# Fitting a nanobody around a leucine on TcmP

A leucine on a helix of TcmP, the three-Cys-motif partner protein from Bacillales, sat in a greasy cup formed by a nanobody. Side chains from the nanobody's framework and all three of its CDR loops closed around it. From this starting complex, a script made replacements in the nanobody, each time on the best design so far. Every structure, gain, loss and tie described here was estimated by computer, and none was measured.

Target sequence: MAYGGKDNTIGEWSIDKLAFLEKYLPIFVNATKRALHRYYIDGFAGNGEWIHRETGEYVPGSATIALKYANDFTGLHFVEMDPDRVSNLKRLVKDFSTEHKAKVHQGDTNIILPEIMKGIHPKAPTFVFLDPSGDQLNWKTIESLANWKTELFILYPYHMTIARYLPNDKDELKDWQKGRLNNFFGTDEWYDIYTSNDRLYLLSELLNLYKSRLEKLGYSYCNVSEVFKNTTGQYLYYMIWVGKNAAGKKIMDWVYKQQNPQISLDI

Starting nanobody sequence: EVQLVESGGGLVQPGGSLTLSCAASGFTFIGYVMAWYRQAPGKKRELVAFIFGNGGAEYMDSVKGRFTISRDNAKNSVYLQMNSLRAEDTAVYYCAAFNIIQKTLSWGQGTLVTVSS

Structure prediction before any mutation:
């Protein structure tokens, strides 16, 4: 599973994205220290804490990591659909004594996130962590963030979901699959890519489509990295950071190199 | 610089089996998707199979169930086990290394597989 299972366990491969977040948040806070207001949004917050599937050890989730810095933010927003996970997130907010700054929202991120943005000044630096399980993140939701001073950290679950929706035989592609991909990319341009490329180039061209559409929204700076898993290696993610200034890109390049010295990002 | 050296091609009868090998050097092997392509006389080079650094593999429909791609990350090598070979499988087979993020594809020199009575 991309980010935590129903039994609140997390696989080894998911830990690398949390390590990125843990390194980046204090740097984001410092880089935005002159701003009057600053926000954190977790679009797919999960349980907030996990048990390592193989070792049984506690793993702090994205919400727990972010709550450590609650005093450095004007507000924190956690969105989660599952009522049991929402209840646990609310408990964590209380345990950190952060009820005055942190809100837990139950619902679909695609509905909730645009409403959250209405309460945020467009010039307030806002870090948005988007770790969907599959194709849950609609393009329109990303569009709704682009008019604000946002940095997006998107976990692109490419191998698990997007590649699986596109059969080798184009005649096997169904309308519901087309609908999901249209919502995910915000365009039907993925179809010509699908029909014009072999399966190997398709992987790269779909990632490039997603990146180019982010750039057209004004996210001129981008880092993309692969996240490799343990020896069971079932899942591959791309971590996509996008921002609107070069300073953020230099910082993210440095963070990536600290965690993955053998794998070079070349964007 | 990326170097890919294929071996194991040859003449085989219909229904036979053959294993292709590719030795890779000059890049961080685990970070690349490794692939086999083939080119029959007078036809475009076409994808046969590919394998992620983590071992997940995908196959074109024409070879599914007959061919198996594998990789040994410790030896920087990728393999194609070809079973139940048919005359239509006759082609020059190329090892390829693909970086998805940079969209760069590097080729070996190819190895000829001939399936004939």
């Amino acid at each position: 599973m991309a980010y935590g299972g129903k039994d609140n366990t997390i696989g080894e491969w998911s830990i690398d994205k949390l390590a990125f977040l843990e390194k980046y948040l204090p740097i984001f806070v410092n880089a935005t220290k002159r701003a009057l207001h600053r926000y954190y949004i977790d679009g797919f917050a999960g349980n907030g804490e996990w048990i390592h599937r193989e070792t049984g050890e506690y793993v702090p989730g994205s919400a727990t990591i972010a709550l450590k810095y609650a005093n450095d933010f004007t507000g924190l927003h956690f969105v989660e659909m599952d009522p049991d996970r929402v209840s646990n997130l609310k408990r964590l907010v209380k345990d950190f004594s952060t009820e005055h700054k942190a809100k837990v929202h139950q619902g679909d991120t695609n509905i909730i996130l645009p409403e959250i943005m209405k309460g945020i000044h467009p010039k307030a630096p806002t870090f948005v962590f988007l770790d969907p399980s599959g194709d849950q993140l609609n393009w329109k939701t990303i569009e709704s963030l682009a008019n604000w001073k946002t940095e997006l950290f998107i976990l692109y679950p490419y191998h698990m979901t997007i590649a699986r929706y596109l059969p080798n035989d184009k005649d096997e592609l169904k309308d519901w699959q087309k609908g999901r991909l249209n919502n995910f990319f915000g365009t039907d341009e993925w179809y010509d890519i699908y029909t014009s490329n072999d399966r190997l180039y398709l992987l790269s061209e779909l990632l490039n489509l997603y990146k180019s559409r982010l750039e057209k929204l004004g996210y001129s700076y981008c880092n993309v990295s692969e996240v490799f898993k343990n020896t069971t290696g079932q899942y591959l993610y791309y971590m996509i950071w996008v921002g609107k200034n070069a300073a953020g890109k230099k910082i993210m390049d440095w963070v990536y190199k600290q965690q993955n010295p053998q794998i070079s990002l070349d964007i | 610089e990326v170097q890919l050296v294929e071996s194991g091609g040859g003449l085989v009868q219909p229904g036979g089996s053959l294993t292709l090998s590719c030795a890779a050097s000059g890049f961080t092997f685990i970070g690349y998707v490794m692939a086999w392509y083939r080119q029959a006389p007078g036809k475009k080079r076409e994808l046969v199979a590919f394998i992620f650094g983590n071992g997940g593999a995908e196959y074109m429909d024409s070879v599914k169930g007959r061919f198996t791609i594998s990789r040994d990350n410790a030896k920087n090598s990728v393999y194609l086990q070809m079973n139940s070979l048919r005359a239509e499988d006759t082609a020059v087979y190329y090892c390829a290394a693909f970086n998805i993020i940079q969209k760069t594809l590097s080729w070996g020199q190819g190895t000829l597989v001939t399936v004939s009575s």

Residues are numbered sequentially along each chain, not by an antibody scheme. The target's leucine was L200, and the cup consisted of binder residues V33, Y37, L47, F50 and F98. Nearby, CDR3 ran along the target's helical residues Y201, L203, S204 and E205 and reached strands bearing V224 and Y238.

## The L200 cup and the neighbouring helix

The first design made the replacement V33W in CDR1, where the valine had rested against the target's L200. The predicted outcome for engagement of the target was a large loss. No reliable bound arrangement emerged, so there were no new contacts to inspect. Most likely, tryptophan's double ring was too big for a space shared with L200.

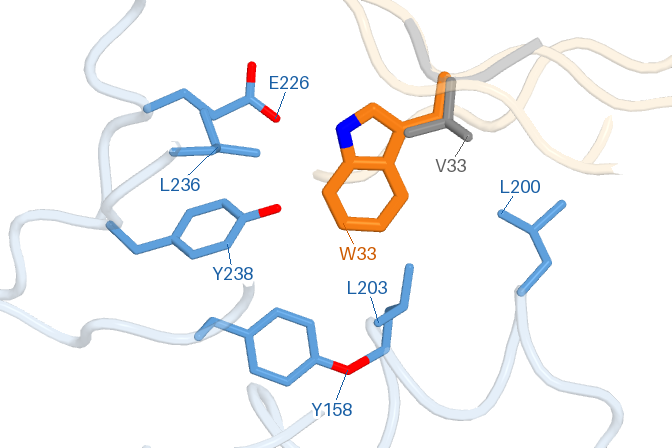
V33W laid onto the earlier pose, with the old side chain in gray, the new one in orange and target residues, including L200, L203 and L236, in blue. In every panel, a dashed line is a polar contact in that particular model; the text follows the consensus of the predictions, so the two can differ.

I100S changed a CDR3 isoleucine that lay against the target's L203 and S204 and made a backbone hydrogen bond to S204. The computed outcome was no real change in binding, and the starting design stayed in place. Serine only grazed S204, and the nanobody shifted. Binder I101 left target V224, S225 and E226, while binder F52 met target V227 and binder N54 hydrogen-bonded to that residue's backbone. These gains may have offset the losses.

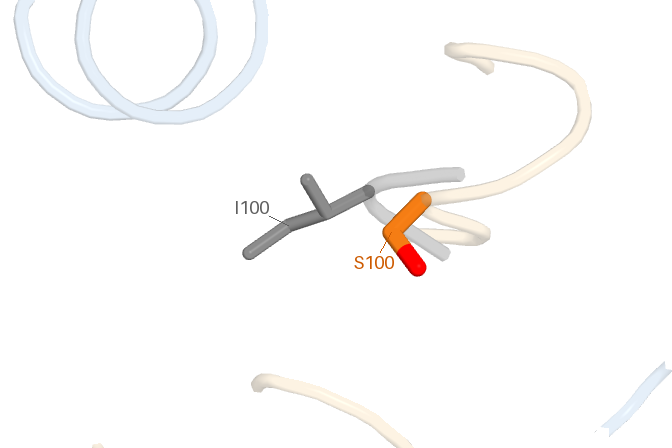
I100S, with the old binder laid onto the new pose and no target residue near enough to draw.

F50R+E58V altered two CDR2 residues. F50 had touched the target's R199, L200 and L203, and E58 had formed a salt bridge with R199. What this pair did to predicted binding was reduce it sharply. The complex could not be modelled with confidence. Putting a positive charge near R199 while removing its acidic partner seems unfavorable, as does taking a ring out of the cup, but the two replacements were not tested separately.

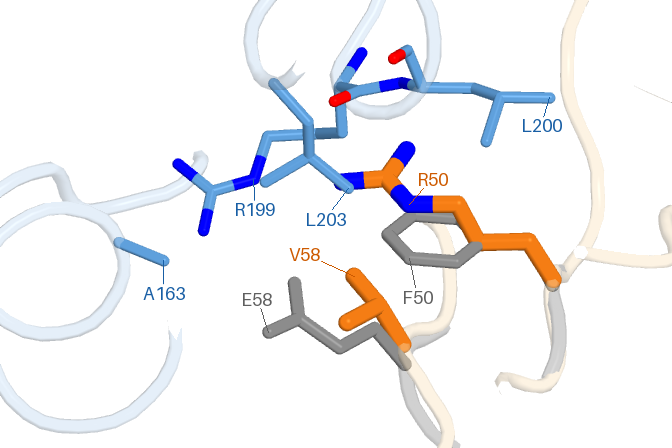
F50R+E58V laid onto the earlier pose, beside target A163, R199, L200 and L203.

V33L+I100T combined a change at the valine touching target L200 with one at the isoleucine touching L203 and S204. The modelled outcome for engagement of the target was a loss. Again there was no trustworthy pose. Leucine may have crowded the cup, or threonine's hydroxyl may have been a poor neighbour for L203, although the polar serine had been tolerated there.

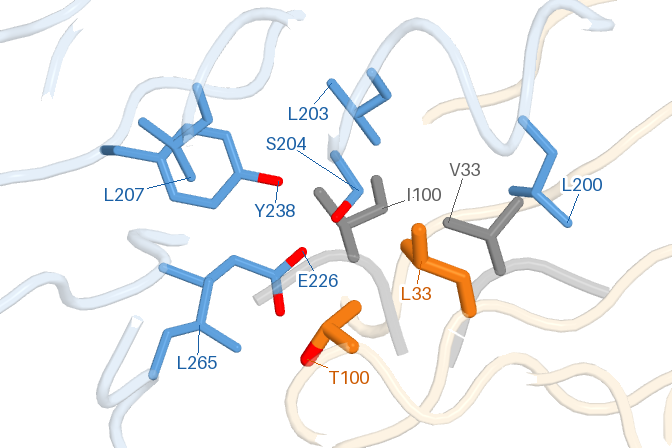
V33L+I100T, with target residues including L200, L203, S204 and Y238.

F50Y+I100S added a hydroxyl to the ring beside target R199, L200 and L203, and shortened the side chain on L203 and S204. The outcome was a large loss of predicted binding. The nanobody had no dependable placement. Because I100S alone had made little difference, suspicion fell on F50Y, at least in this combination. A hydroxyl is costly to bury unless it finds a hydrogen-bond partner.

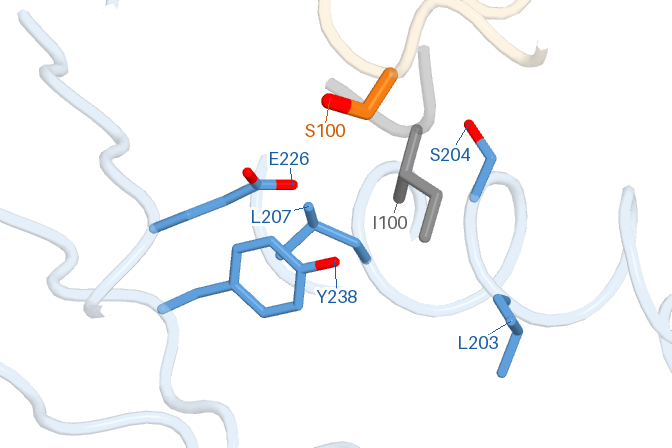
The I100S replacement of F50Y+I100S, laid onto the earlier pose near target L203, S204, L207, E226 and Y238.

## CDR3 between helix and strands

I101L, still made on the starting design, changed the residue that contacted target V224, S225, E226 and Y238. What it did to computed binding was improve it, and this became the best design so far. Of those contacts, leucine kept only V224, so the contacts did not explain the gain.

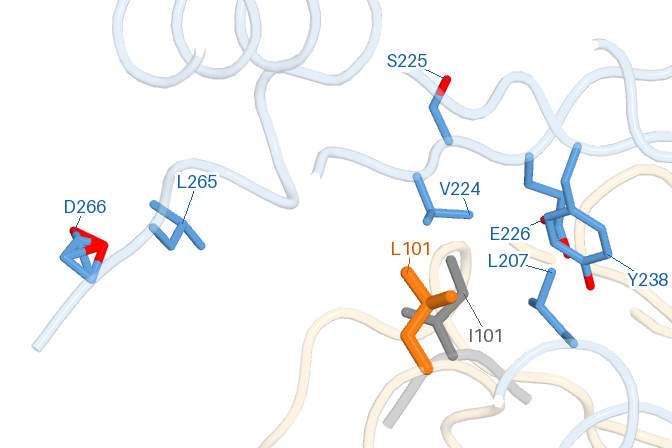
I101L, with target residues including V224, S225, E226 and Y238.

With L101 in place, I100V trimmed one carbon from the side chain lying on target L203 and S204. The predicted outcome for engagement of the target was an improvement, and V100 was carried forward with L101. Valine preserved both contacts and the backbone hydrogen bond to S204. Like isoleucine, it is hydrophobic and branches close to the backbone, so it may have done the same job with an easier fit.

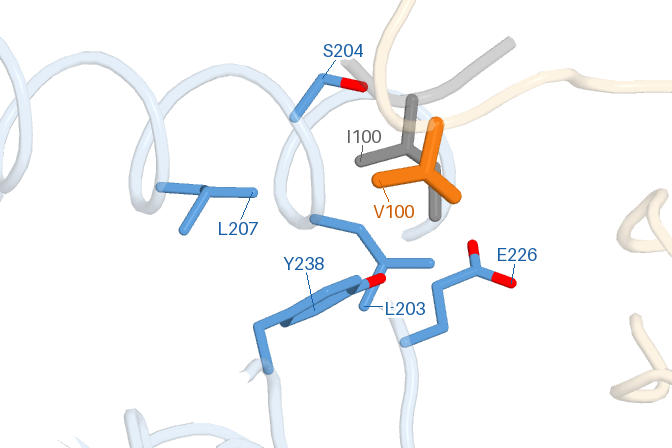
I100V among target L203, S204, L207, E226 and Y238.

L101D put an acid in place of the leucine, which by now touched both V224 and Y238 on the target. The outcome was a steep loss of modelled binding. Aspartate made no lasting contact, and the pose moved. Binder K103 picked up target N208, but V100 lost target L203, F52 lost F228, and E58 lost a hydrogen bond to Y158. A short, charged side chain probably gained too little on this largely nonpolar patch to pay for shedding its water.

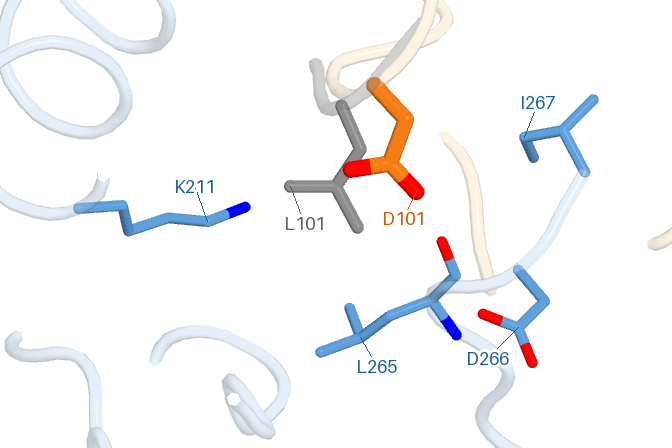
L101D, with the old binder laid onto the new pose, near target K211, L265, D266 and I267.

V100W placed a tryptophan where valine had met target L203 and S204. Relative to the best design so far, it greatly reduced predicted binding. No convincing complex was found. Isoleucine, valine and serine had all been accommodated at this position, which suggests that the problem was size.

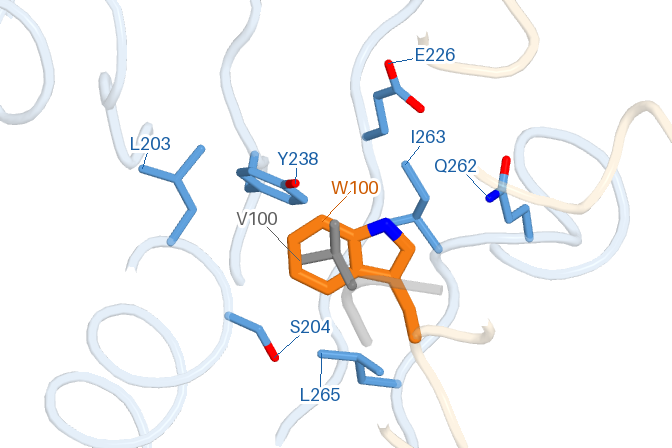
V100W, with target residues including L203, S204, E226 and Y238.

F50Y+L101F changed the phenylalanine then touching target R199 and L200, along with the leucine on V224 and Y238. The computed outcome for engagement of the target was a large loss. Y50 retained only L200, and F101 only V224. Elsewhere, binder N54 reached target K229, but F52 left target F228, K103 left Y201, and E58 gave up its hydrogen bond to Y158. Either enlarged side chain could have disturbed the fit. Both designs containing F50Y had fared badly, though neither tested it alone.

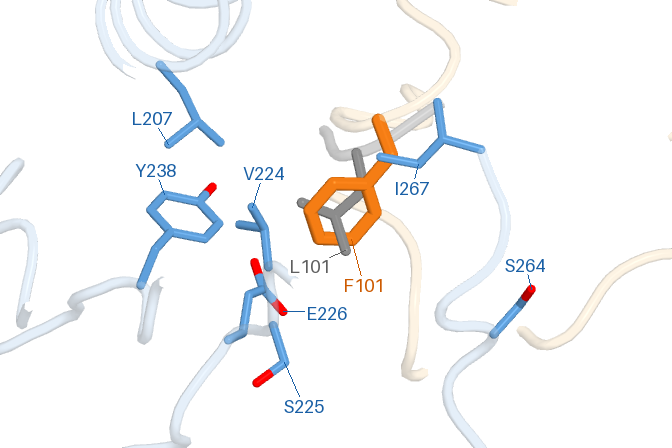
The L101F replacement of F50Y+L101F, with target residues including V224, E226 and Y238.

## The helix face around Y201

K103H+L105I changed two residues further along CDR3. K103 had lain against target Y201, S204 and E205, with a salt bridge to E205, while L105 had touched Y201. The outcome was a gain in predicted binding, and both replacements joined V100 and L101 in the best design so far. Histidine kept the lysine's neighbours and traded the salt bridge for hydrogen bonds to S204 and E205. Isoleucine stayed on Y201. A compact polar ring may have suited this surface better than a long, flexible lysine, but the gain could only be assigned to the pair.

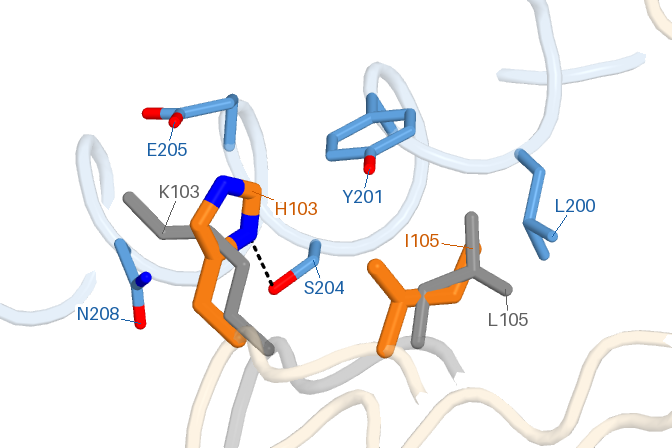
K103H+L105I beside target L200, Y201, S204, E205 and N208.

Y32N+H103G replaced a CDR1 tyrosine that had no stable target contact and removed the histidine side chain from target Y201, S204 and E205. What this did to modelled binding was essentially nothing, and neither replacement was kept. N32 also made no stable contact, while G103 merely brushed Y201 and S204. The histidine's hydrogen bonds were apparently dispensable, unless Y32N compensated in a way the contacts did not show.

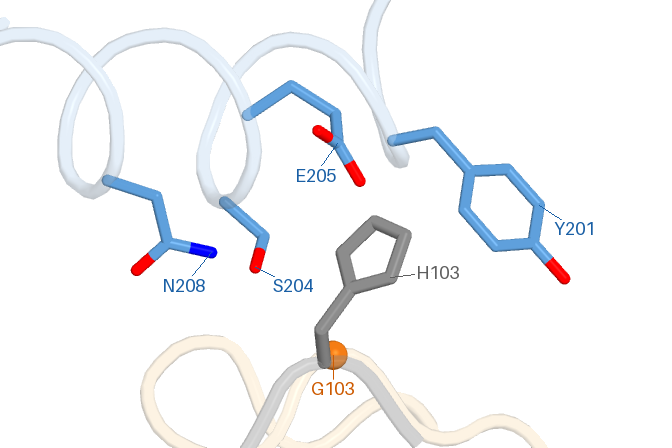
The H103G replacement of Y32N+H103G, with target Y201, S204, E205 and N208.

N99I+I105M paired a CDR3 asparagine that had no consistent hold on the target with the isoleucine resting on target Y201. The predicted outcome for engagement was no appreciable change, so the best design so far stood. I99 found no steady partner, and methionine still touched Y201. Binder F52 and N54 gained contacts around target V227 and K229, while binder Y37, F52 and V100 lost target L200, H159 and Y238, respectively. The exchange may have roughly balanced out.

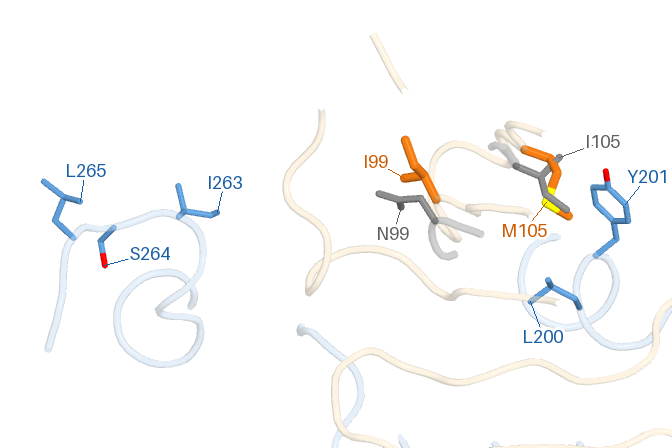
N99I+I105M, with target L200, Y201, I263, S264 and L265.

## The strand patch at V224 and Y238

L101I put the starting isoleucine back where leucine touched target V224 and Y238. The computed outcome was no real change in binding, and L101 was retained. Isoleucine touched the same residues, although binder Y37 lost target L200, and F52 and E58 lost their contacts with target Y158. Leucine's earlier advantage therefore seemed to depend on the surrounding sequence.

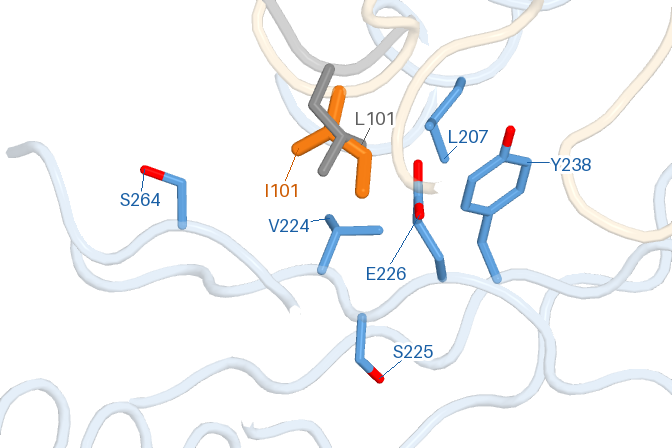
L101I, with target residues including L207, V224, E226 and Y238.

## The interface as a whole

The best design overall carried I100V+I101L+K103H+L105I, all in CDR3. Its predicted binding was far better than that of the starting nanobody, and its interface was modelled with confidence.

Final nanobody sequence: EVQLVESGGGLVQPGGSLTLSCAASGFTFIGYVMAWYRQAPGKKRELVAFIFGNGGAEYMDSVKGRFTISRDNAKNSVYLQMNSLRAEDTAVYYCAAFNVLQHTISWGQGTLVTVSS

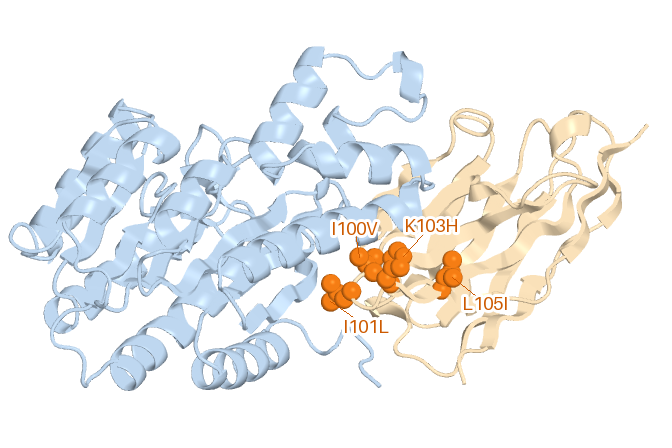
The whole final complex, with the target in pale blue, the binder in pale orange and the side chains that differ from the start as orange spheres.

The predictions favored a binder that enclosed the target's L200 with a small V33 and the larger Y37, L47, F50 and F98. Beside this cup, binder F52 covered target Y158, H159, L203 and L236. Hydrogen bonds ran from binder Y37 to target D198, from E58 to Y158, and from Y59 and D61 to N168. Most of these positions were never varied, so their importance was inferred from contacts alone.

In CDR3, the predictions favored a small hydrophobic side chain at 100, against target L203 and S204, and leucine or isoleucine at 101, against V224 and Y238. Histidine at 103 with isoleucine at 105 suited the surface around target Y201, though designs with glycine at 103 or methionine at 105 did about as well.

The clearest things to avoid were tryptophan at binder position 33 or 100 and aspartate at 101. Every design that replaced F50 also fared far worse, always alongside a second replacement, so the predictions favored leaving that phenylalanine against L200.